# Fitting an antibody to a YPEB domain-containing protein

How does an antibody cover oily side chains without stranding the charges beside them? That is the problem posed by this site on the peptidase propeptide and YPEB domain-containing protein from Oceanospirillales. Every structure and binding effect described here comes from computation, not experiment.

Target sequence: MKIRFAFLVMAVGMINQACAGSDITDAQVREWVAEGRIMSFVDIMAANKSRLDGRLLDLEIEQEDDSIVYEVEVLREDGEVREFHIDAASGSVLKEERDD

Starting antibody Fv: VH: EVQLVQSGAEVKKPGASVKVSCKASGYTFTVYTMHWVRQAPGQGLEWIGYIDLYRGKITYARKFQGRVTMTADTSTSTVYMELSSLRSEDTAVYYCARQGLGFFGALDYWGQGTLVTVSS VL: DVQVTQSPSSLSASVGDRVTITCRSSQSLFLFIAELFLSWYLHKPGKAPQLLIYEASSRASGVPDRFSGSGSGTDFTLTISSLQPEDFATYYCQQGFEEPYTFGQGTKVEIK

In silico complex, binder last:
Amino acid sequence: MKIRFAFLVMAVGMINQACAGSDITDAQVREWVAEGRIMSFVDIMAANKSRLDGRLLDLEIEQEDDSIVYEVEVLREDGEVREFHIDAASGSVLKEERDD
Amino acid sequence: EVQLVQSGAEVKKPGASVKVSCKASGYTFTVYTMHWVRQAPGQGLEWIGYIDLYRGKITYARKFQGRVTMTADTSTSTVYMELSSLRSEDTAVYYCARQGLGFFGALDYWGQGTLVTVSS
Amino acid sequence: DVQVTQSPSSLSASVGDRVTITCRSSQSLFLFIAELFLSWYLHKPGKAPQLLIYEASSRASGVPDRFSGSGSGTDFTLTISSLQPEDFATYYCQQGFEEPYTFGQGTKVEIK
């Protein structure tokens, strides 16, 4: 199964709401892109093509203080998992780590 | 070179089962998801389901739930699809197809197809 | 379930023609990026299907640039800018965003 993006909040309620902690919606992301506040994820992928090479395992978007961050987990061809935190406004990789 | 090689054509009677194999080579088998798709004569492509070897998850289209079983043997890099209680409308070419790694993955490599004929 | 419906079901065209095939989903693909799971395939009798377009608009490796894809939301388009003899085939769109994954019914492109 492909990972659904963090924008789908299932209406199964109380357990998921208590654990999720994010209210960012598809409409909010579209609005932020339209306002020029963040890059679309398509543009993020293009800007980071060589670093994001692999299978998307998880994609989340979070607001951290004054920043908006894409959190991307990628499975490499060799079986290694990498996690990236990418500044949504600039497209710059803020953090890359092996998620062994 | 990525290759998916399927088992040969089969002729079955109604009520029987068929098990089609798909041997993969040229890539890291357990990183990719394998799909099964069929095409009946005069019809379009129909998605049957997938086996996700990395997550250990298997999903079937509702139409096939209860009649289809997908398995894999990592020692031989082979995926199997078994369809039971065969009917004449199950006559089709059955394809395995790899979901590619290209960030959002599409079915980038396909097996040659296996004709399954169900005739009384 | 998300269904995708192609239009037209078939068409006749000559070599050199511009061909446009549409794919419409039964509901908006709600995630901002969910249309990126929209792909197009070419299928000829006796051969395995071939991936043409993934992520709605990206060409697969080895696919000529006369093939292009576009669209978002509910409406997606495959365009062949100048039809070649090898392009007479049946074309399918597929959505891979929501299980069960679904194919369009196909569009047969025939020589006139």

Numbering is sequential along each chain, and antibody residues are marked VH or VL. Each trial is compared with the parent sequence, the best design so far.

## The VH loops and neighboring CDR-L3

Trial 1. VH Val31 touches target Arg55 and Leu75, while VH Tyr54 rests against target Leu57 and Leu75. Should VH V31F + Y54V be considered a downgrade?

Result: Yes, a predicted downgrade. The variant cannot be placed reliably, so its contacts offer no explanation.

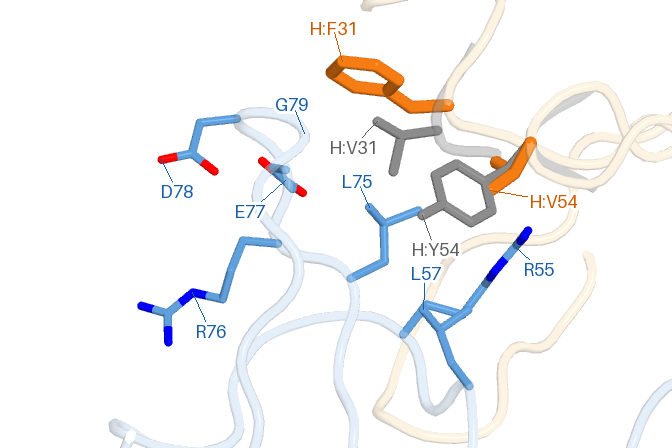
VH V31F + Y54V near target Arg55, Leu57 and Leu75, with old side chains gray, new ones orange and target residues blue. In every panel, a dashed line is a polar contact in that particular model; the text follows the consensus of the predictions, so the two can differ.

Trial 2. VH Phe103 nestles among target Phe41, Met45, Leu52, Leu56, Val72 and Val74; VH Tyr50 and VL Glu99 graze the target's N-terminus. Is VH Y50F + VH F103L + VL E99Q an upgrade?

Result: No, a computed downgrade. The antibody shifts, and VH Leu103 finds no stable partner. Losing the ring's hydrophobic contacts is a plausible cause.

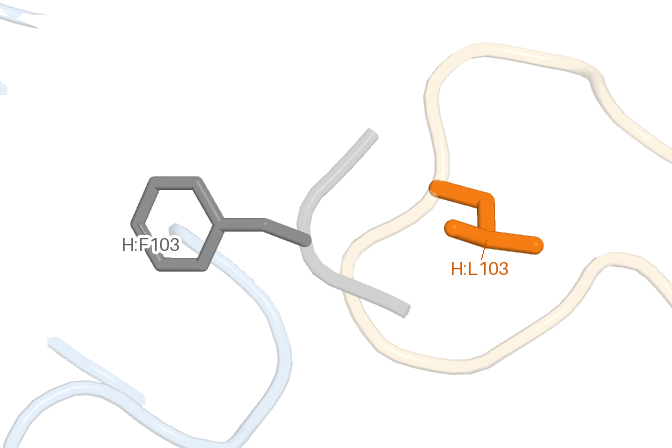
VH F103L, with the old binder overlaid on the new pose and no target residue close enough to draw.

Trial 3. VH Tyr50 brushes target Met1 and Lys2, and VL Glu99 brushes target Arg4. Would VH Y50R + VL E99S be a gain or a loss?

Result: A predicted loss. No dependable binding geometry emerges, leaving the cause unclear.

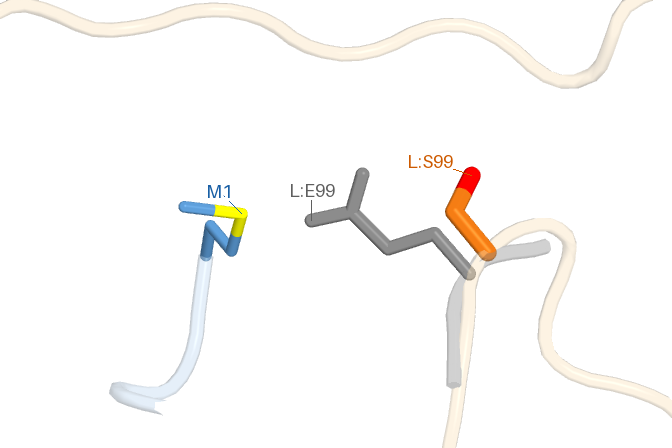
VL E99S near target Met1, with the variant overlaid on the earlier pose.

Trial 4. VH Thr33 just reaches target Arg55, and VH Gln99 has no regular target partner. Should VH T33V + Q99G count as a downgrade?

Result: No, a predicted upgrade, and both substitutions enter the parent sequence. Neither adds a contact, and VH Leu101 releases target Gly54, Arg55 and Glu77. Glycine may let CDR-H3 relax, but the contacts do not explain the gain.

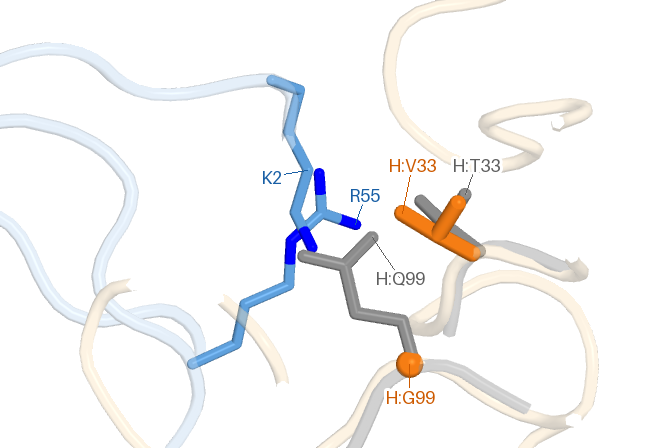
VH T33V + Q99G with target Lys2 and Arg55.

## CDR-L1 and the VH contact patches

Trial 5. VH Arg55 hydrogen-bonds to the backbone of target Leu57 and sits near the target's own Arg55. VL Leu31 lies against target Phe5 and Phe7. Is VH R55E + VL L31M an upgrade?

Result: Yes, a modelled upgrade, and both are carried forward. In a shifted pose, VL Met31 meets target Arg30 and makes a backbone hydrogen bond to target Asp26, while VL Phe30 gains target Ile3 and Phe5. VH Glu55 only skims target Leu57. Relief of charge repulsion and repacking of CDR-L1 may both contribute.

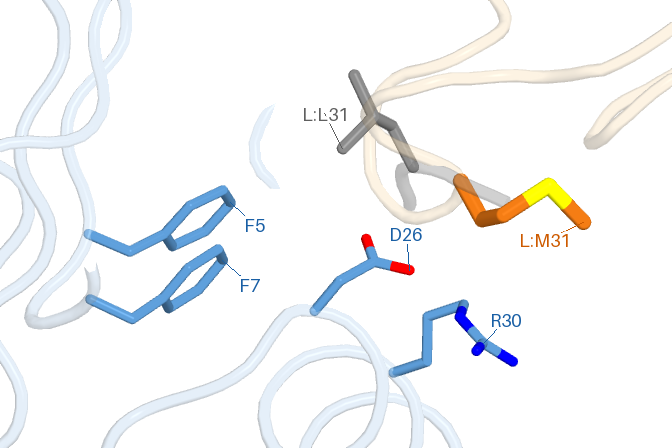
VL L31M among target Phe5, Phe7, Asp26 and Arg30.

Trial 6. VH Phe103 covers target Phe41, Met45, Leu52 and Leu56, while VL Phe30 and VL Met31 hold the contacts just described. Would VH F103L + VL F30V + VL M31E be a gain or a loss?

Result: A computed loss. The pose moves and all three positions disengage. VH Leu101 recovers its earlier contacts, apparently too little to replace the lost packing.

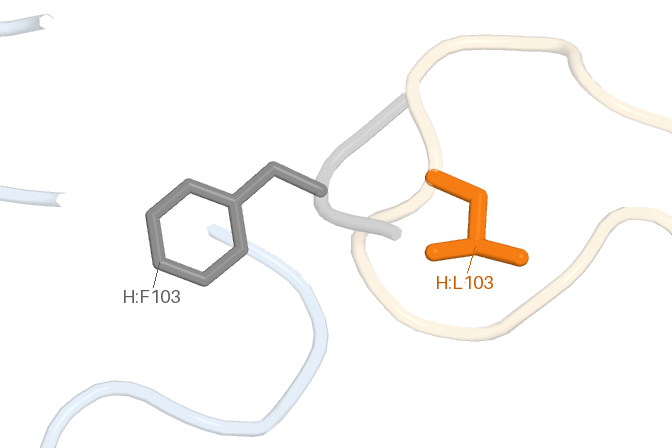
VH F103L, with the old binder superimposed on the new pose and no target residue in range.

Trial 7. VH Phe103 again starts on its hydrophobic patch, and VL Met31 beside target Asp26 and Arg30. Should VH F103L + VL M31E be considered a downgrade?

Result: Yes, a predicted downgrade. The antibody shifts, VH Leu103 disengages, and VL Glu31 scarcely reaches target Arg30. Keeping VL Phe30 does not rescue the pair, perhaps because the VH ring is still missing.

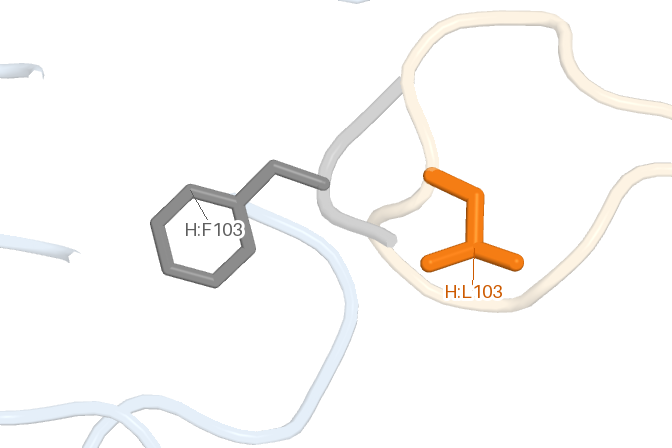
VH F103L, with the old binder laid over the new pose and no target residue near enough to show.

Trial 8. VH Val33 grazes target Arg55, and VL Phe30 contacts target Ile3 and Phe5. Is VH V33D + VL F30L an upgrade?

Result: No, a large predicted downgrade. VH Asp33 forms a salt bridge with target Arg55, and VL Leu30 meets target Phe5 and Asp26. However, VH Thr28 loses hydrogen bonds to target Glu77, and VL Phe32 leaves target Ile61. The bridge may not repay those losses and the cost of stripping water from a charge.

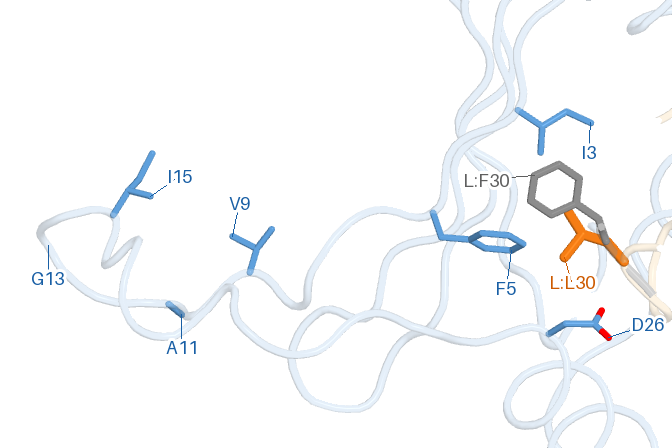
VL F30L near target Ile3, Phe5, Ile15 and Asp26.

## CDR-H1 and CDR-H2 along the target's strands

Trial 9. VH Tyr32 leans on and hydrogen-bonds to target Glu77, which VH Tyr27 only brushes. Would VH Y27F + Y32W be a gain or a loss?

Result: A modelled loss. VH Trp32 keeps a hydrogen bond to target Glu77 and reaches target Gly54 and Arg55, but VH Phe103 slips off target Phe41 and Met45. The bigger ring may gain local contact by displacing the antibody.

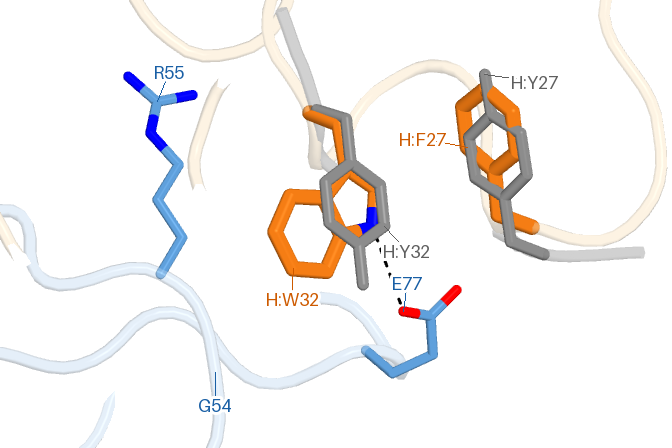
VH Y27F + Y32W beside target Gly54, Arg55 and Glu77.

Trial 10. VH Tyr54 rests on target Leu75, while VL Leu29 has no consistent target contact. Should VH Y54V + VL L29F count as a downgrade?

Result: Yes, a large computed downgrade. VH Val54 still reaches target Leu75, and VL Phe29 grazes target Asp26. The pose shifts, costing VH Thr28 hydrogen bonds to target Glu77, which may explain part of the drop.

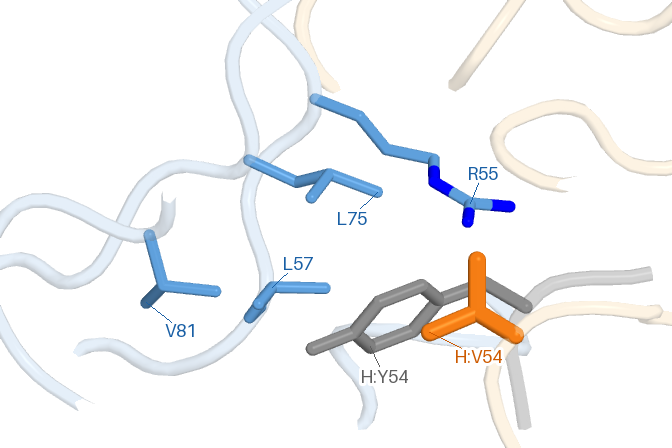
VH Y54V with target Arg55, Leu57, Leu75 and Val81.

## CDR-H3 and the hydrophobic patch

Trial 11. VH Phe103 occupies the patch around target Phe41 and Leu56, while VH Phe104 now merely brushes target Met1. Is VH F103M + F104K an upgrade?

Result: No, a predicted downgrade. The antibody adopts a different pose in which neither new residue engages steadily. A flexible chain and a charge seem poor replacements for two rings.

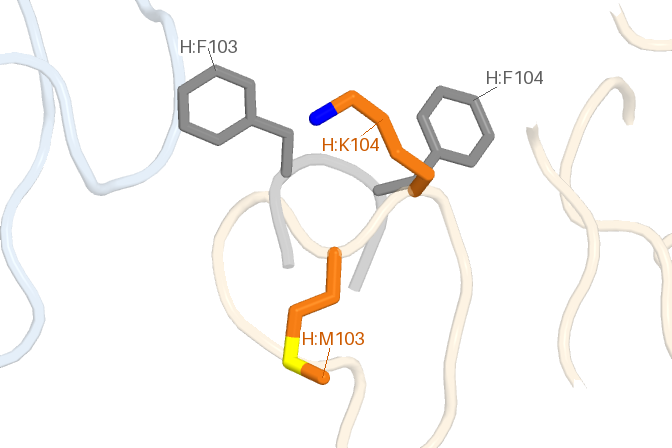
VH F103M + F104K, with the old binder overlaid on the new pose and no target residue within drawing distance.

Trial 12. VH Leu101 lacks a stable partner, VH Phe103 covers its patch, and VL Phe30 touches target Ile3 and Phe5. Would VH L101K + VH F103L + VL F30V be a gain or a loss?

Result: A large predicted loss. In a shifted pose, VH Lys101 forms a salt bridge with target Asp53, but VH Leu103 retains only target Leu56 and VL Val30 makes just glancing contacts. Shrinking both aromatic residues probably outweighs the new bridge.

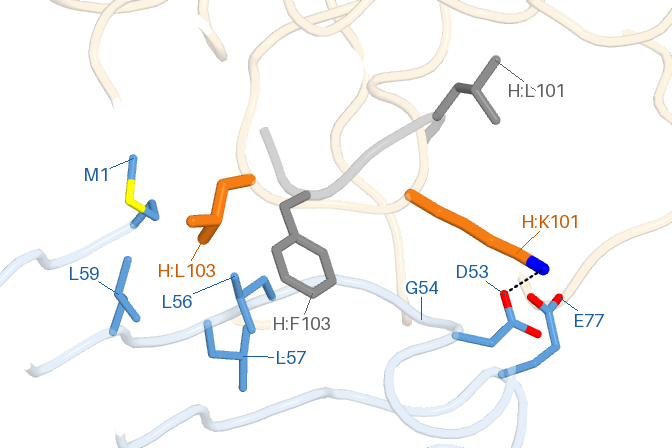
VH L101K + F103L near target Asp53, Gly54 and Leu56.

## Across the VH and VL surfaces

Trial 13. VH Thr28 hydrogen-bonds to target Glu77 through backbone and side chain, and VH Tyr54 contacts target Leu75. Should VH T28K + Y54M be considered a downgrade?

Result: Yes, a large modelled downgrade. VH Met54 keeps target Leu75, but the pose moves and VH Lys28 lies against target Asp78 without a salt bridge. Long, flexible lysine probably cannot reproduce threonine's close hydrogen bonding.

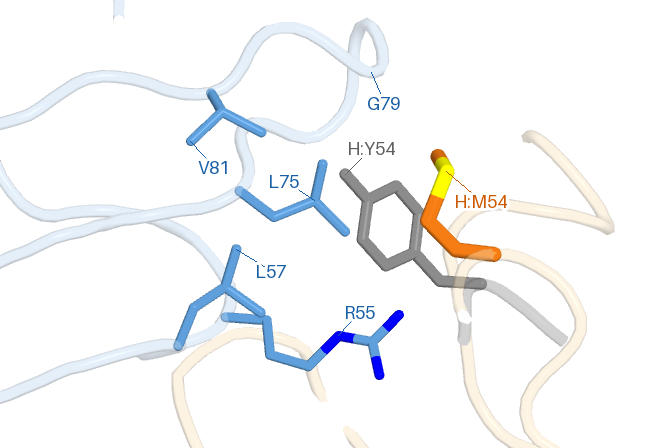
VH Y54M beside target Leu57, Leu75 and Val81.

Trial 14. VL Phe32 contacts target Phe5, Asp26, Val29, Arg30 and Ile61; VH Leu101 is unengaged and VH Phe103 sits on its patch. Is VH L101K + VH F103L + VL F32W an upgrade?

Result: No, a computed downgrade. As the antibody shifts, VL Trp32 reaches target Leu59 and Tyr70, and VH Lys101 pairs with target Asp53. VH Leu103 leaves the patch, however, which likely outweighs these additions.

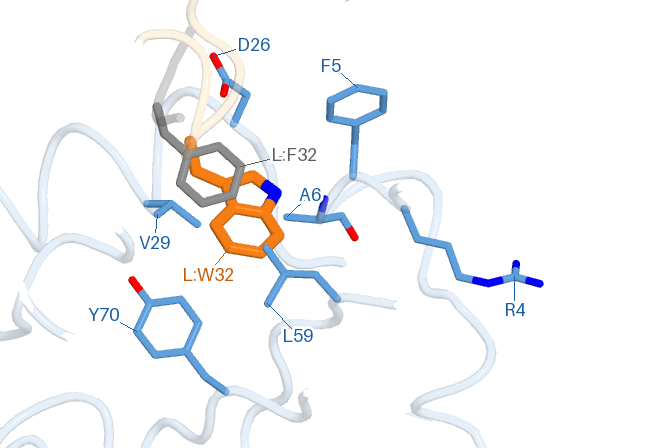
VL F32W among target Phe5, Asp26, Val29, Leu59 and Tyr70.

Trial 15. Neither VL Gly96 nor VL Tyr101 reliably touches the target. Would VL G96E + Y101R be a gain or a loss?

Result: A predicted loss. Neither new residue engages, yet the pose shifts and VH Thr28 and VH Tyr32 lose hydrogen bonds to target Glu77. The charges may act indirectly by disturbing the loops' arrangement.

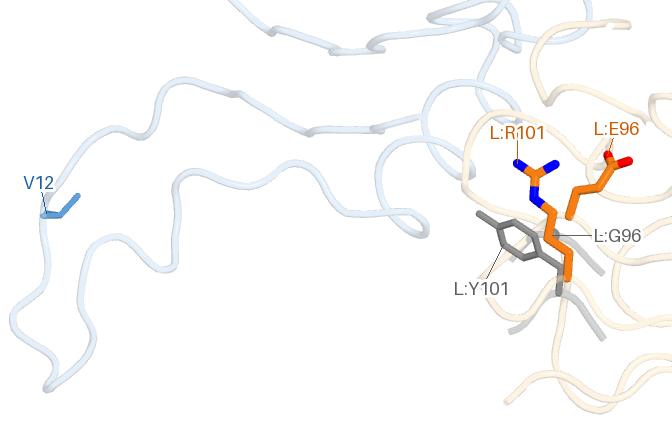
VL G96E + Y101R with target Val12.

Trial 16. VH Tyr54 touches target Leu75, VH Leu101 has no regular partner, and VL Met31 meets target Asp26 and Arg30. Should VH Y54F + VH L101K + VL M31E count as a downgrade?

Result: No, a predicted upgrade, and all three are kept. VH Phe54 spans target Leu75 and Val81, VH Lys101 forms a salt bridge with target Asp53, and VH Gly102 bonds backbone to backbone with target Gly54 and Leu56. VL Glu31 preserves methionine's contacts, despite the like charge of target Asp26. The lysine and glutamate previously appear only in losing variants carrying VH F103L, which suggests that retaining the ring matters, though no substitution is tested alone.

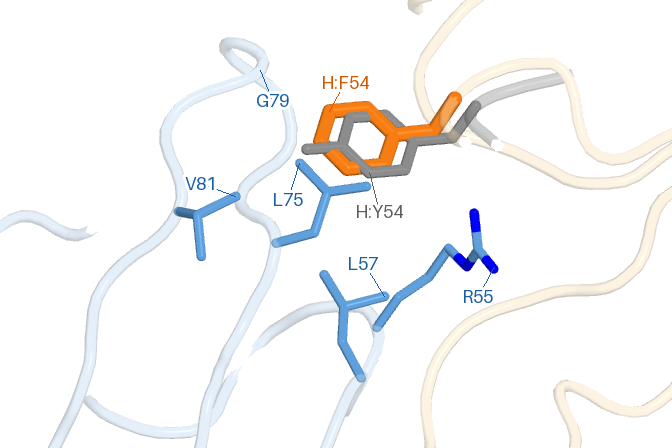
VH Y54F near target Leu57, Leu75 and Val81.

## The whole interface

The best design comes from trial 16 and is predicted to bind far better than the start. It carries VH T33V + Y54F + R55E + Q99G + L101K and VL L31E, reached by way of methionine.

Final sequence: VH: EVQLVQSGAEVKKPGASVKVSCKASGYTFTVYVMHWVRQAPGQGLEWIGYIDLFEGKITYARKFQGRVTMTADTSTSTVYMELSSLRSEDTAVYYCARGGKGFFGALDYWGQGTLVTVSS VL: DVQVTQSPSSLSASVGDRVTITCRSSQSLFEFIAELFLSWYLHKPGKAPQLLIYEASSRASGVPDRFSGSGSGTDFTLTISSLQPEDFATYYCQQGFEEPYTFGQGTKVEIK

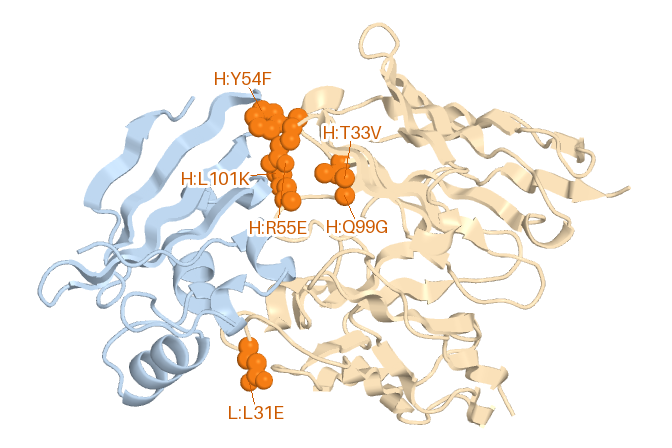
The final complex, with the target pale blue, the binder pale orange and side chains that differ from the start as orange spheres.

The predictions favor hydrophobic cover for the target's oily surfaces. VH Phe103 sits against target Phe41 and Leu56, and every variant with leucine or methionine there fares worse, although always alongside other substitutions. VL Phe30 and VL Phe32 contact target Phe5, while VL Ile33 and VL Leu36 cover target Phe41. At VH position 54, a ring appears preferable beside target Leu75.

They also favor precisely placed polar groups: the hydroxyl-bearing VH Thr28 and VH Tyr32 at target Glu77, acidic VH Asp52 at target Arg55, basic VH Lys101 at target Asp53, and the VH Gly102 backbone along the target's backbone.

The modelled results argue against shrinking the aromatic contacts, placing positive charge beside target Arg55, or adding charges at VL positions 96 and 101. They also discourage accepting a new salt bridge at the expense of existing packing or the hydrogen bonds to target Glu77.